The target was the TonB C-terminal domain-containing protein from Lysobacter.

Target sequence: MRRACWVALLAVGMCTNAGAQEAAVGHDHGALTARYVAAVQQAILARWTRPASVVEGQRCRLEVRQLPGGAILSAQASADCEFDAAGRRSIETAVLKAQPLPYAGYEPVFSRYLILNFTARDPAP

Starting nanobody, numbered sequentially along the chain: EVQLVESGGGLVQAGESLRLSCAASGSISSDWIWGWYRQPPGKQREGVAAIWPDGDTDYAESVKGRFAISKANAKNTVYLQMNSLRPEDTAVYYCKVERGKSSYWGQGTQVTVSS

The predicted pose of the binder on its target:
Amino acid sequence: MRRACWVALLAVGMCTNAGAQEAAVGHDHGALTARYVAAVQQAILARWTRPASVVEGQRCRLEVRQLPGGAILSAQASADCEFDAAGRRSIETAVLKAQPLPYAGYEPVFSRYLILNFTARDPAP
Amino acid sequence: EVQLVESGGGLVQAGESLRLSCAASGSISSDWIWGWYRQPPGKQREGVAAIWPDGDTDYAESVKGRFAISKANAKNTVYLQMNSLRPEDTAVYYCKVERGKSSYWGQGTQVTVSS
């Protein structure tokens, strides 16, 4: 089982397929927010079929609007997304396929607007 | 317990409009979130629109500019105005209200758009 994002401190707020970061298991909303973002990103990555045109190191910011419970209203790559058109479409589609996004247990930190940052990583080791 | 009753569905031709209503039993305070969802034939339920306690609205990209959600707090009712209907809008439409961990679904109303 490859879990790039674990129950560990997530100080930078970025979760990648190849990276491992510890998020703090905290009793405040900061730690819960980090776990929420990581869970959402991981749910999306599990549905992403990455095209060959998306190369290692490219970054893409997604803007996601959702309803409580994780149903998606919209998912759009931001203008500064480095993926090409096929790459942008593929990760936007992954958001739709991942619904409902994680929600149970995250209600205090739920956000109707999510800004999600992704970095393409080649599978390694 | 809250009951939601949708109405206003039906069969229309492409390009026509419908207005859905969702009335709640009892009092729903202004801090609840109202949403419309739809389930197209053979597909999973998807979000359509929401109106938040601050009055702000959000829409699915596929309906933005054609649909409008509104609420009448005094009537415990939310509406979905659906303009320029397309055959792909054919679905059972559901309303939902939620606050925190509490939520209630309506039973749904059928909308069928023929070409």

All structures and binding effects described here were predicted by computation, and none was measured.

## Mutant 1: W52Y

With W52Y introduced in the nanobody's CDR2, the predicted verdict for binding was impairment. Neither the starting design nor the mutant could be placed reliably on the target, so no contact explained the difference. The starting design remained the baseline.

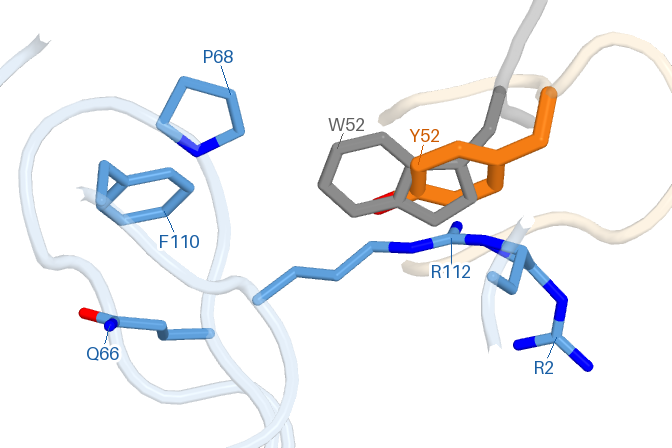
The W52Y swap near target Gln66, Pro68, Phe110 and Arg112, with the old side chain gray, the new one orange and target residues blue. Only one of the repeated predictions is pictured each time, with dashes for its possible hydrogen bonds; only those that persist from model to model count as bonds in the text.

## Mutant 2: I33V

Against the target, the I33V mutant was predicted to perform better than the baseline. A credible binding orientation emerged, with Val33 of CDR1 resting against Pro68 in a target loop. Valine keeps isoleucine's branched, nonpolar character with one carbon fewer, which may have suited the space beside the proline ring. This mutant became the baseline.

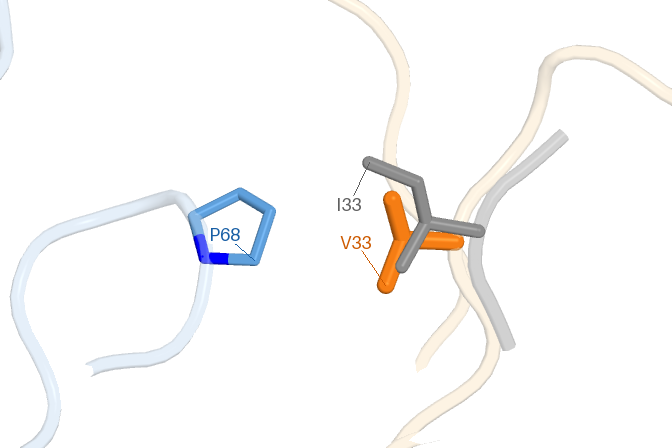
The I33V swap beside target Pro68.

## Mutant 3: D58N

Carrying D58N in CDR2, the binder was expected to bind far less readily. Asp58 had only grazed target Arg65, Leu73 and Arg112, yet the mutant had no dependable orientation. Asparagine may have given up attraction to the arginines without adding nonpolar contact in return. Asp58 was kept.

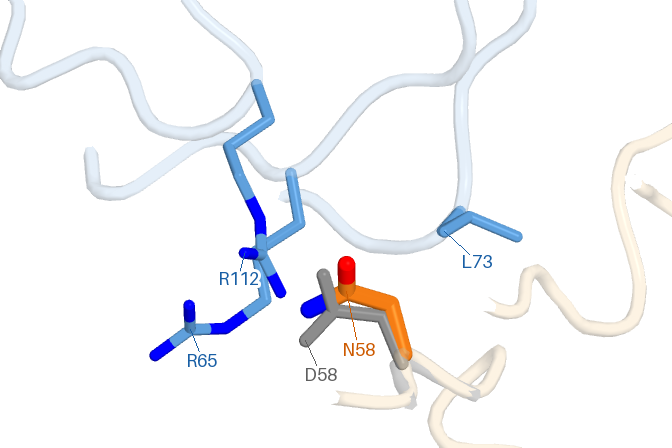
The D58N swap, overlaid on the baseline's pose, with target Arg65, Leu73 and Arg112.

## Mutant 4: G100R

Against the baseline, G100R likely tied on modelled binding. Both Gly100 and Arg100 in CDR3 formed a hydrogen bond to target Tyr103 through the backbone, which probably explained why the side chain mattered so little. The swap was not adopted.

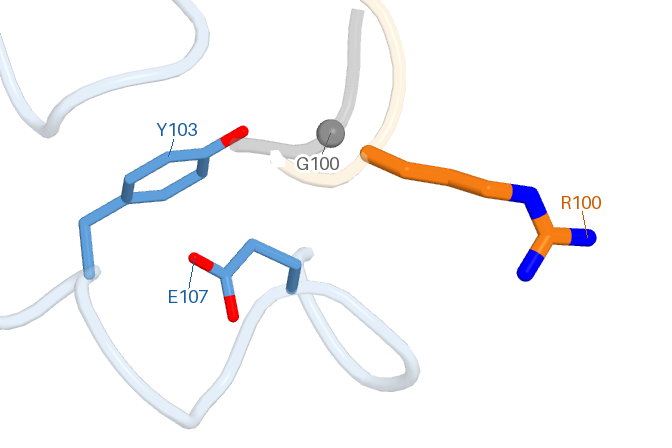
The G100R swap near target Tyr103 and Glu107.

## Mutant 5: W52Y

The W52Y mutant, now built with Val33 present, was predicted to bind far less tightly than the baseline. Trp52 had lain against target Pro68, Phe110 and Arg112, whereas tyrosine left the complex uncertain. Its single ring probably could not cover the surface reached by tryptophan's fused rings. Trp52 stayed.

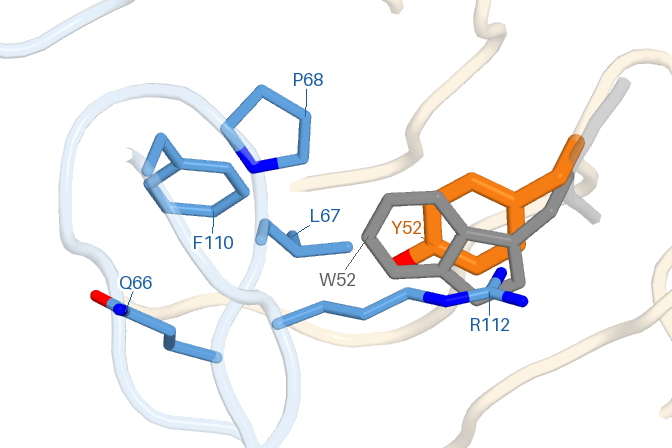
The W52Y swap with target Gln66, Leu67, Pro68, Phe110 and Arg112.

## Mutant 6: V33D

When V33D was introduced, the computed verdict was weaker binding. Valine's contact with target Pro68 gave way to an unresolved binding mode. Aspartate is close to valine in size, but a proline ring offers its charge no partner, so burial was probably costly. Val33 was retained.

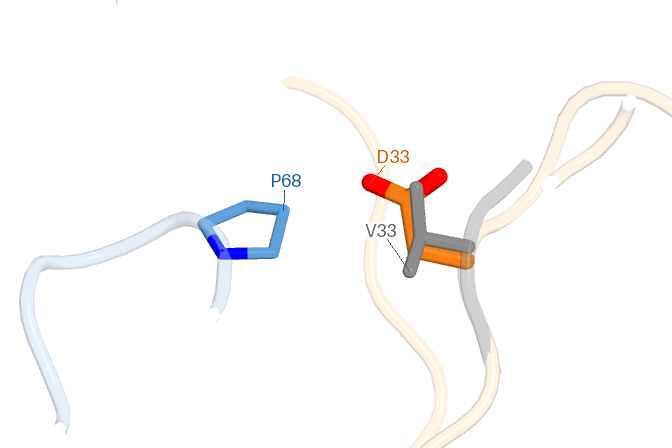
The V33D swap beside target Pro68.

## Mutant 7: V33A

The V33A mutant performed far worse than the baseline in the prediction, and it could not be positioned with confidence. Alanine is nonpolar, but its lone methyl group may have been too short to reach target Pro68 as valine had. The baseline was unchanged.

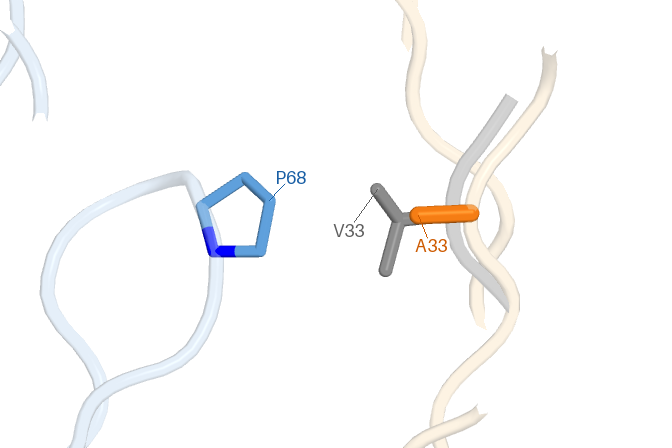
The V33A swap, overlaid on the baseline's pose, beside target Pro68.

## Mutant 8: Y59N

With Y59N in CDR2, the binder was expected to bind about as before. Tyrosine and asparagine each merely brushed target Leu73, suggesting that this side chain contributed little. Neighboring binder Ala60 gained contact with Leu73, without evident benefit. Tyr59 was kept.

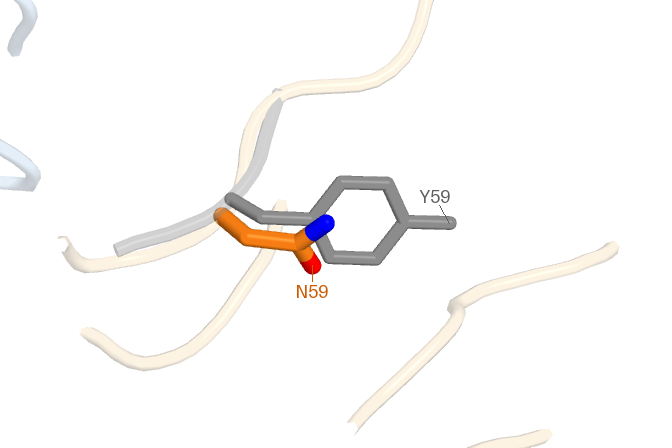
The Y59N swap, with no target residue close enough to be drawn.

## Mutant 9: W52Q

Against the baseline, W52Q likely lost on predicted binding, and by a wide margin. No trustworthy arrangement replaced the one in which Trp52 met target Pro68, Phe110 and Arg112. Flexible, polar glutamine presumably could not substitute for a broad aromatic face, and the swap was discarded.

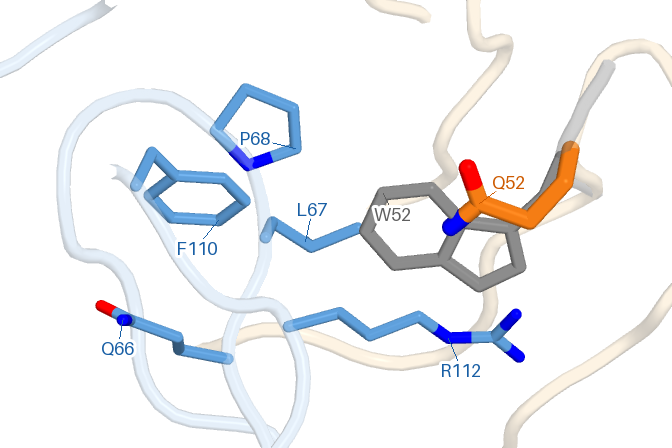
The W52Q swap, overlaid on the baseline's pose, with target Gln66, Leu67, Pro68, Phe110 and Arg112.

## Mutant 10: W52V

The W52V mutant was modelled as binding far less tightly than the baseline, with no settled placement on the target. Valine is hydrophobic but much smaller than tryptophan. Together with the tyrosine and glutamine results, this suggested that the site needed the large indole ring itself. Trp52 remained.

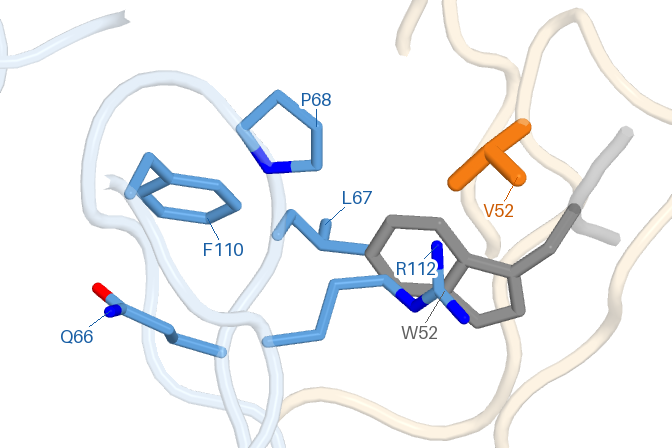
The W52V swap with target Gln66, Leu67, Pro68, Phe110 and Arg112.

## Mutant 11: V33L

With V33L introduced, the predicted verdict was impairment. The orientation that had set Val33 against target Pro68 was no longer supported. Leucine, like the original isoleucine, is one carbon larger than valine, so the site seemed to demand a close fit in size as well as nonpolar chemistry. Val33 stayed.

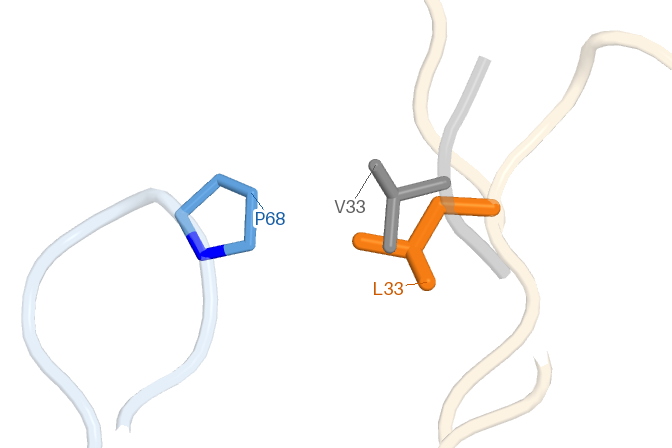
The V33L swap beside target Pro68.

## Mutant 12: A50G

Against the target, the A50G mutant was predicted to perform far better than the baseline. Ala50 in CDR2 had pressed against target Leu67, which glycine only skimmed. Binder Trp52 gained contact with Leu67, binder Ala60 met target Leu73, and binder Glu98 formed a hydrogen bond to target Tyr103. Meanwhile, Trp52 lost its contacts with target Pro68 and Phe110, and binder Asp54 lost its salt bridge to target Arg112.

Removing the methyl group may have let the two surfaces settle into a better overall fit. This mutant became the baseline.

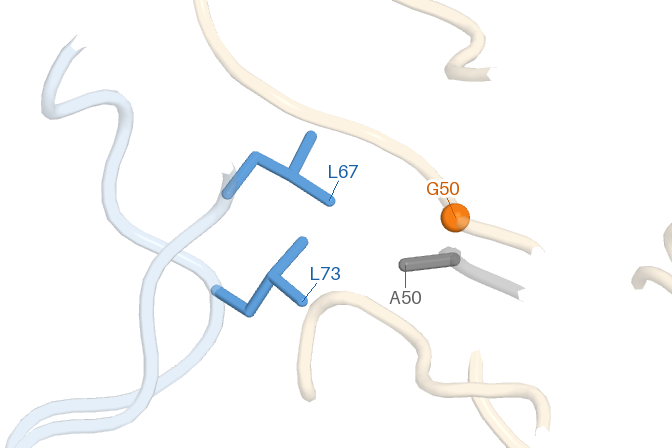
The A50G swap near target Leu67 and Leu73.

## Mutant 13: D58L

Given D58L, the binder was expected to bind the target more readily. In the baseline, Asp58 now lay against target Arg65 and Leu73 and formed a salt bridge with Arg65. Leucine surrendered that bridge but touched both residues, along with target Arg112 and Tyr113. Binder Asp54 regained its bridge to Arg112 and binder Asp56 gained a hydrogen bond to Tyr113, while framework Tyr37 lost contact with target Ala71.

Arginine side chains have nonpolar stems, and leucine probably repaid the lost charge by nestling among them, as asparagine apparently could not. The swap joined Val33 and Gly50 in the baseline.

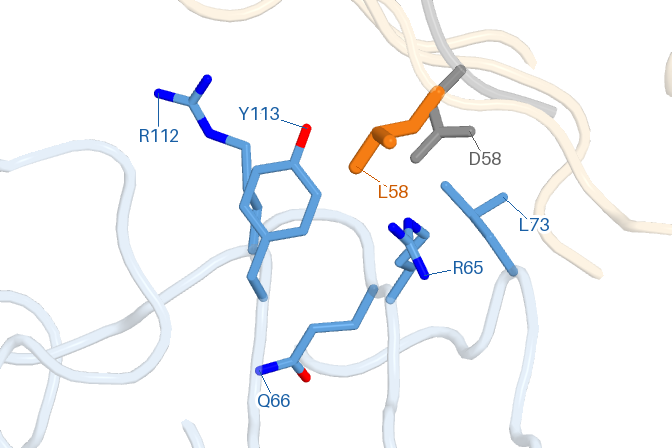
The D58L swap with target Arg65, Gln66, Leu73, Arg112 and Tyr113.

## Mutant 14: G50L

Against the baseline, G50L likely lost heavily on modelled binding. Gly50 had sat just within reach of target Leu67, and the mutant had no reliable orientation. Since even alanine had fared worse than glycine, leucine probably crowded a tight space. Gly50 was kept.

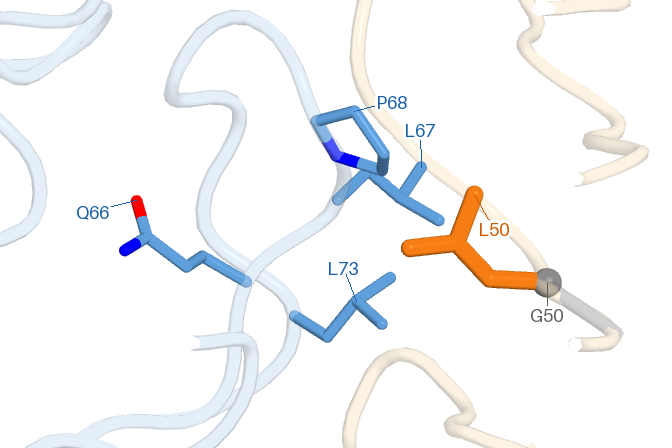
The G50L swap, overlaid on the baseline's pose, with target Gln66, Leu67, Pro68 and Leu73.

## Mutant 15: K101N

The K101N mutant was predicted to bind less tightly than the baseline. Both side chains at this CDR3 position lay against target Glu107, so the contacts alone did not explain the decline. Lysine's positive charge may have favored the glutamate even without a salt bridge. Lys101 was retained.

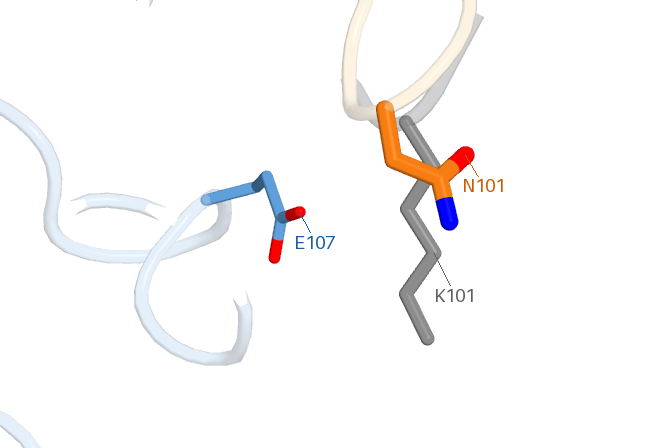
The K101N swap beside target Glu107.

## Mutant 16: G50P

When G50P was introduced, the computed verdict was severe impairment. Glycine's light contact with target Leu67 gave way to an uncertain complex. Proline added bulk where there seemed to be little room, and its ring may also have distorted the binder's backbone. The swap was rejected.

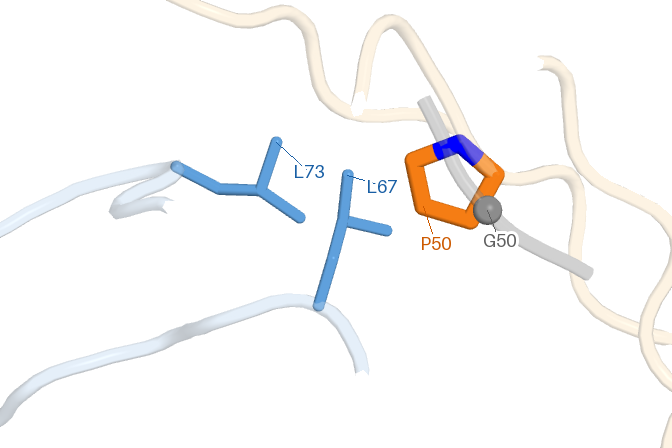
The G50P swap near target Leu67 and Leu73.

## What the predictions favored

The best design combined I33V, A50G and D58L. It was predicted to bind far better than the starting nanobody, with a confidently modelled interface.

Final sequence: EVQLVESGGGLVQAGESLRLSCAASGSISSDWVWGWYRQPPGKQREGVAGIWPDGDTLYAESVKGRFAISKANAKNTVYLQMNSLRPEDTAVYYCKVERGKSSYWGQGTQVTVSS

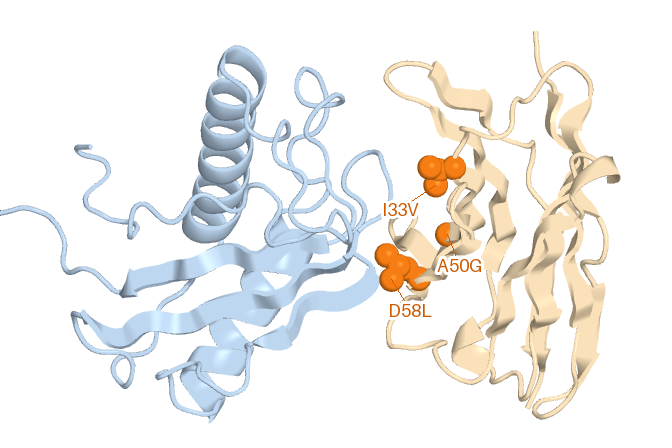
The whole final complex, with the target pale blue, the binder pale orange and side chains that differ from the start as orange spheres.

Around target Leu67 and Pro68, the predictions favored closely fitted nonpolar surfaces. Binder position 33 preferred valine to larger, smaller or charged alternatives, and position 50 did best with no side chain. Position 52 needed tryptophan, which in the final model touched Pro68 and Arg112. Framework Tyr37 lay against Leu67.

Near target Arg65, Leu73, Arg112 and Tyr113, the favored arrangement was a hydrophobic leucine at binder position 58, with acidic residues beside it. Binder Asp54 and Asp56 both bridged to Arg112, and Asp56 also formed a hydrogen bond to Tyr113. Binder Glu61 made a backbone-to-backbone hydrogen bond with Leu73, and in CDR3, Glu98 and the backbone of Gly100 bonded to target Tyr103. These supporting positions were not varied, apart from 100, which tolerated a swap, as did 59. Lysine was preferred at 101, beside target Glu107.

The predictions argued against added bulk at binder position 50, a smaller side chain at 52, departures from valine at 33, and asparagine at 58 or 101.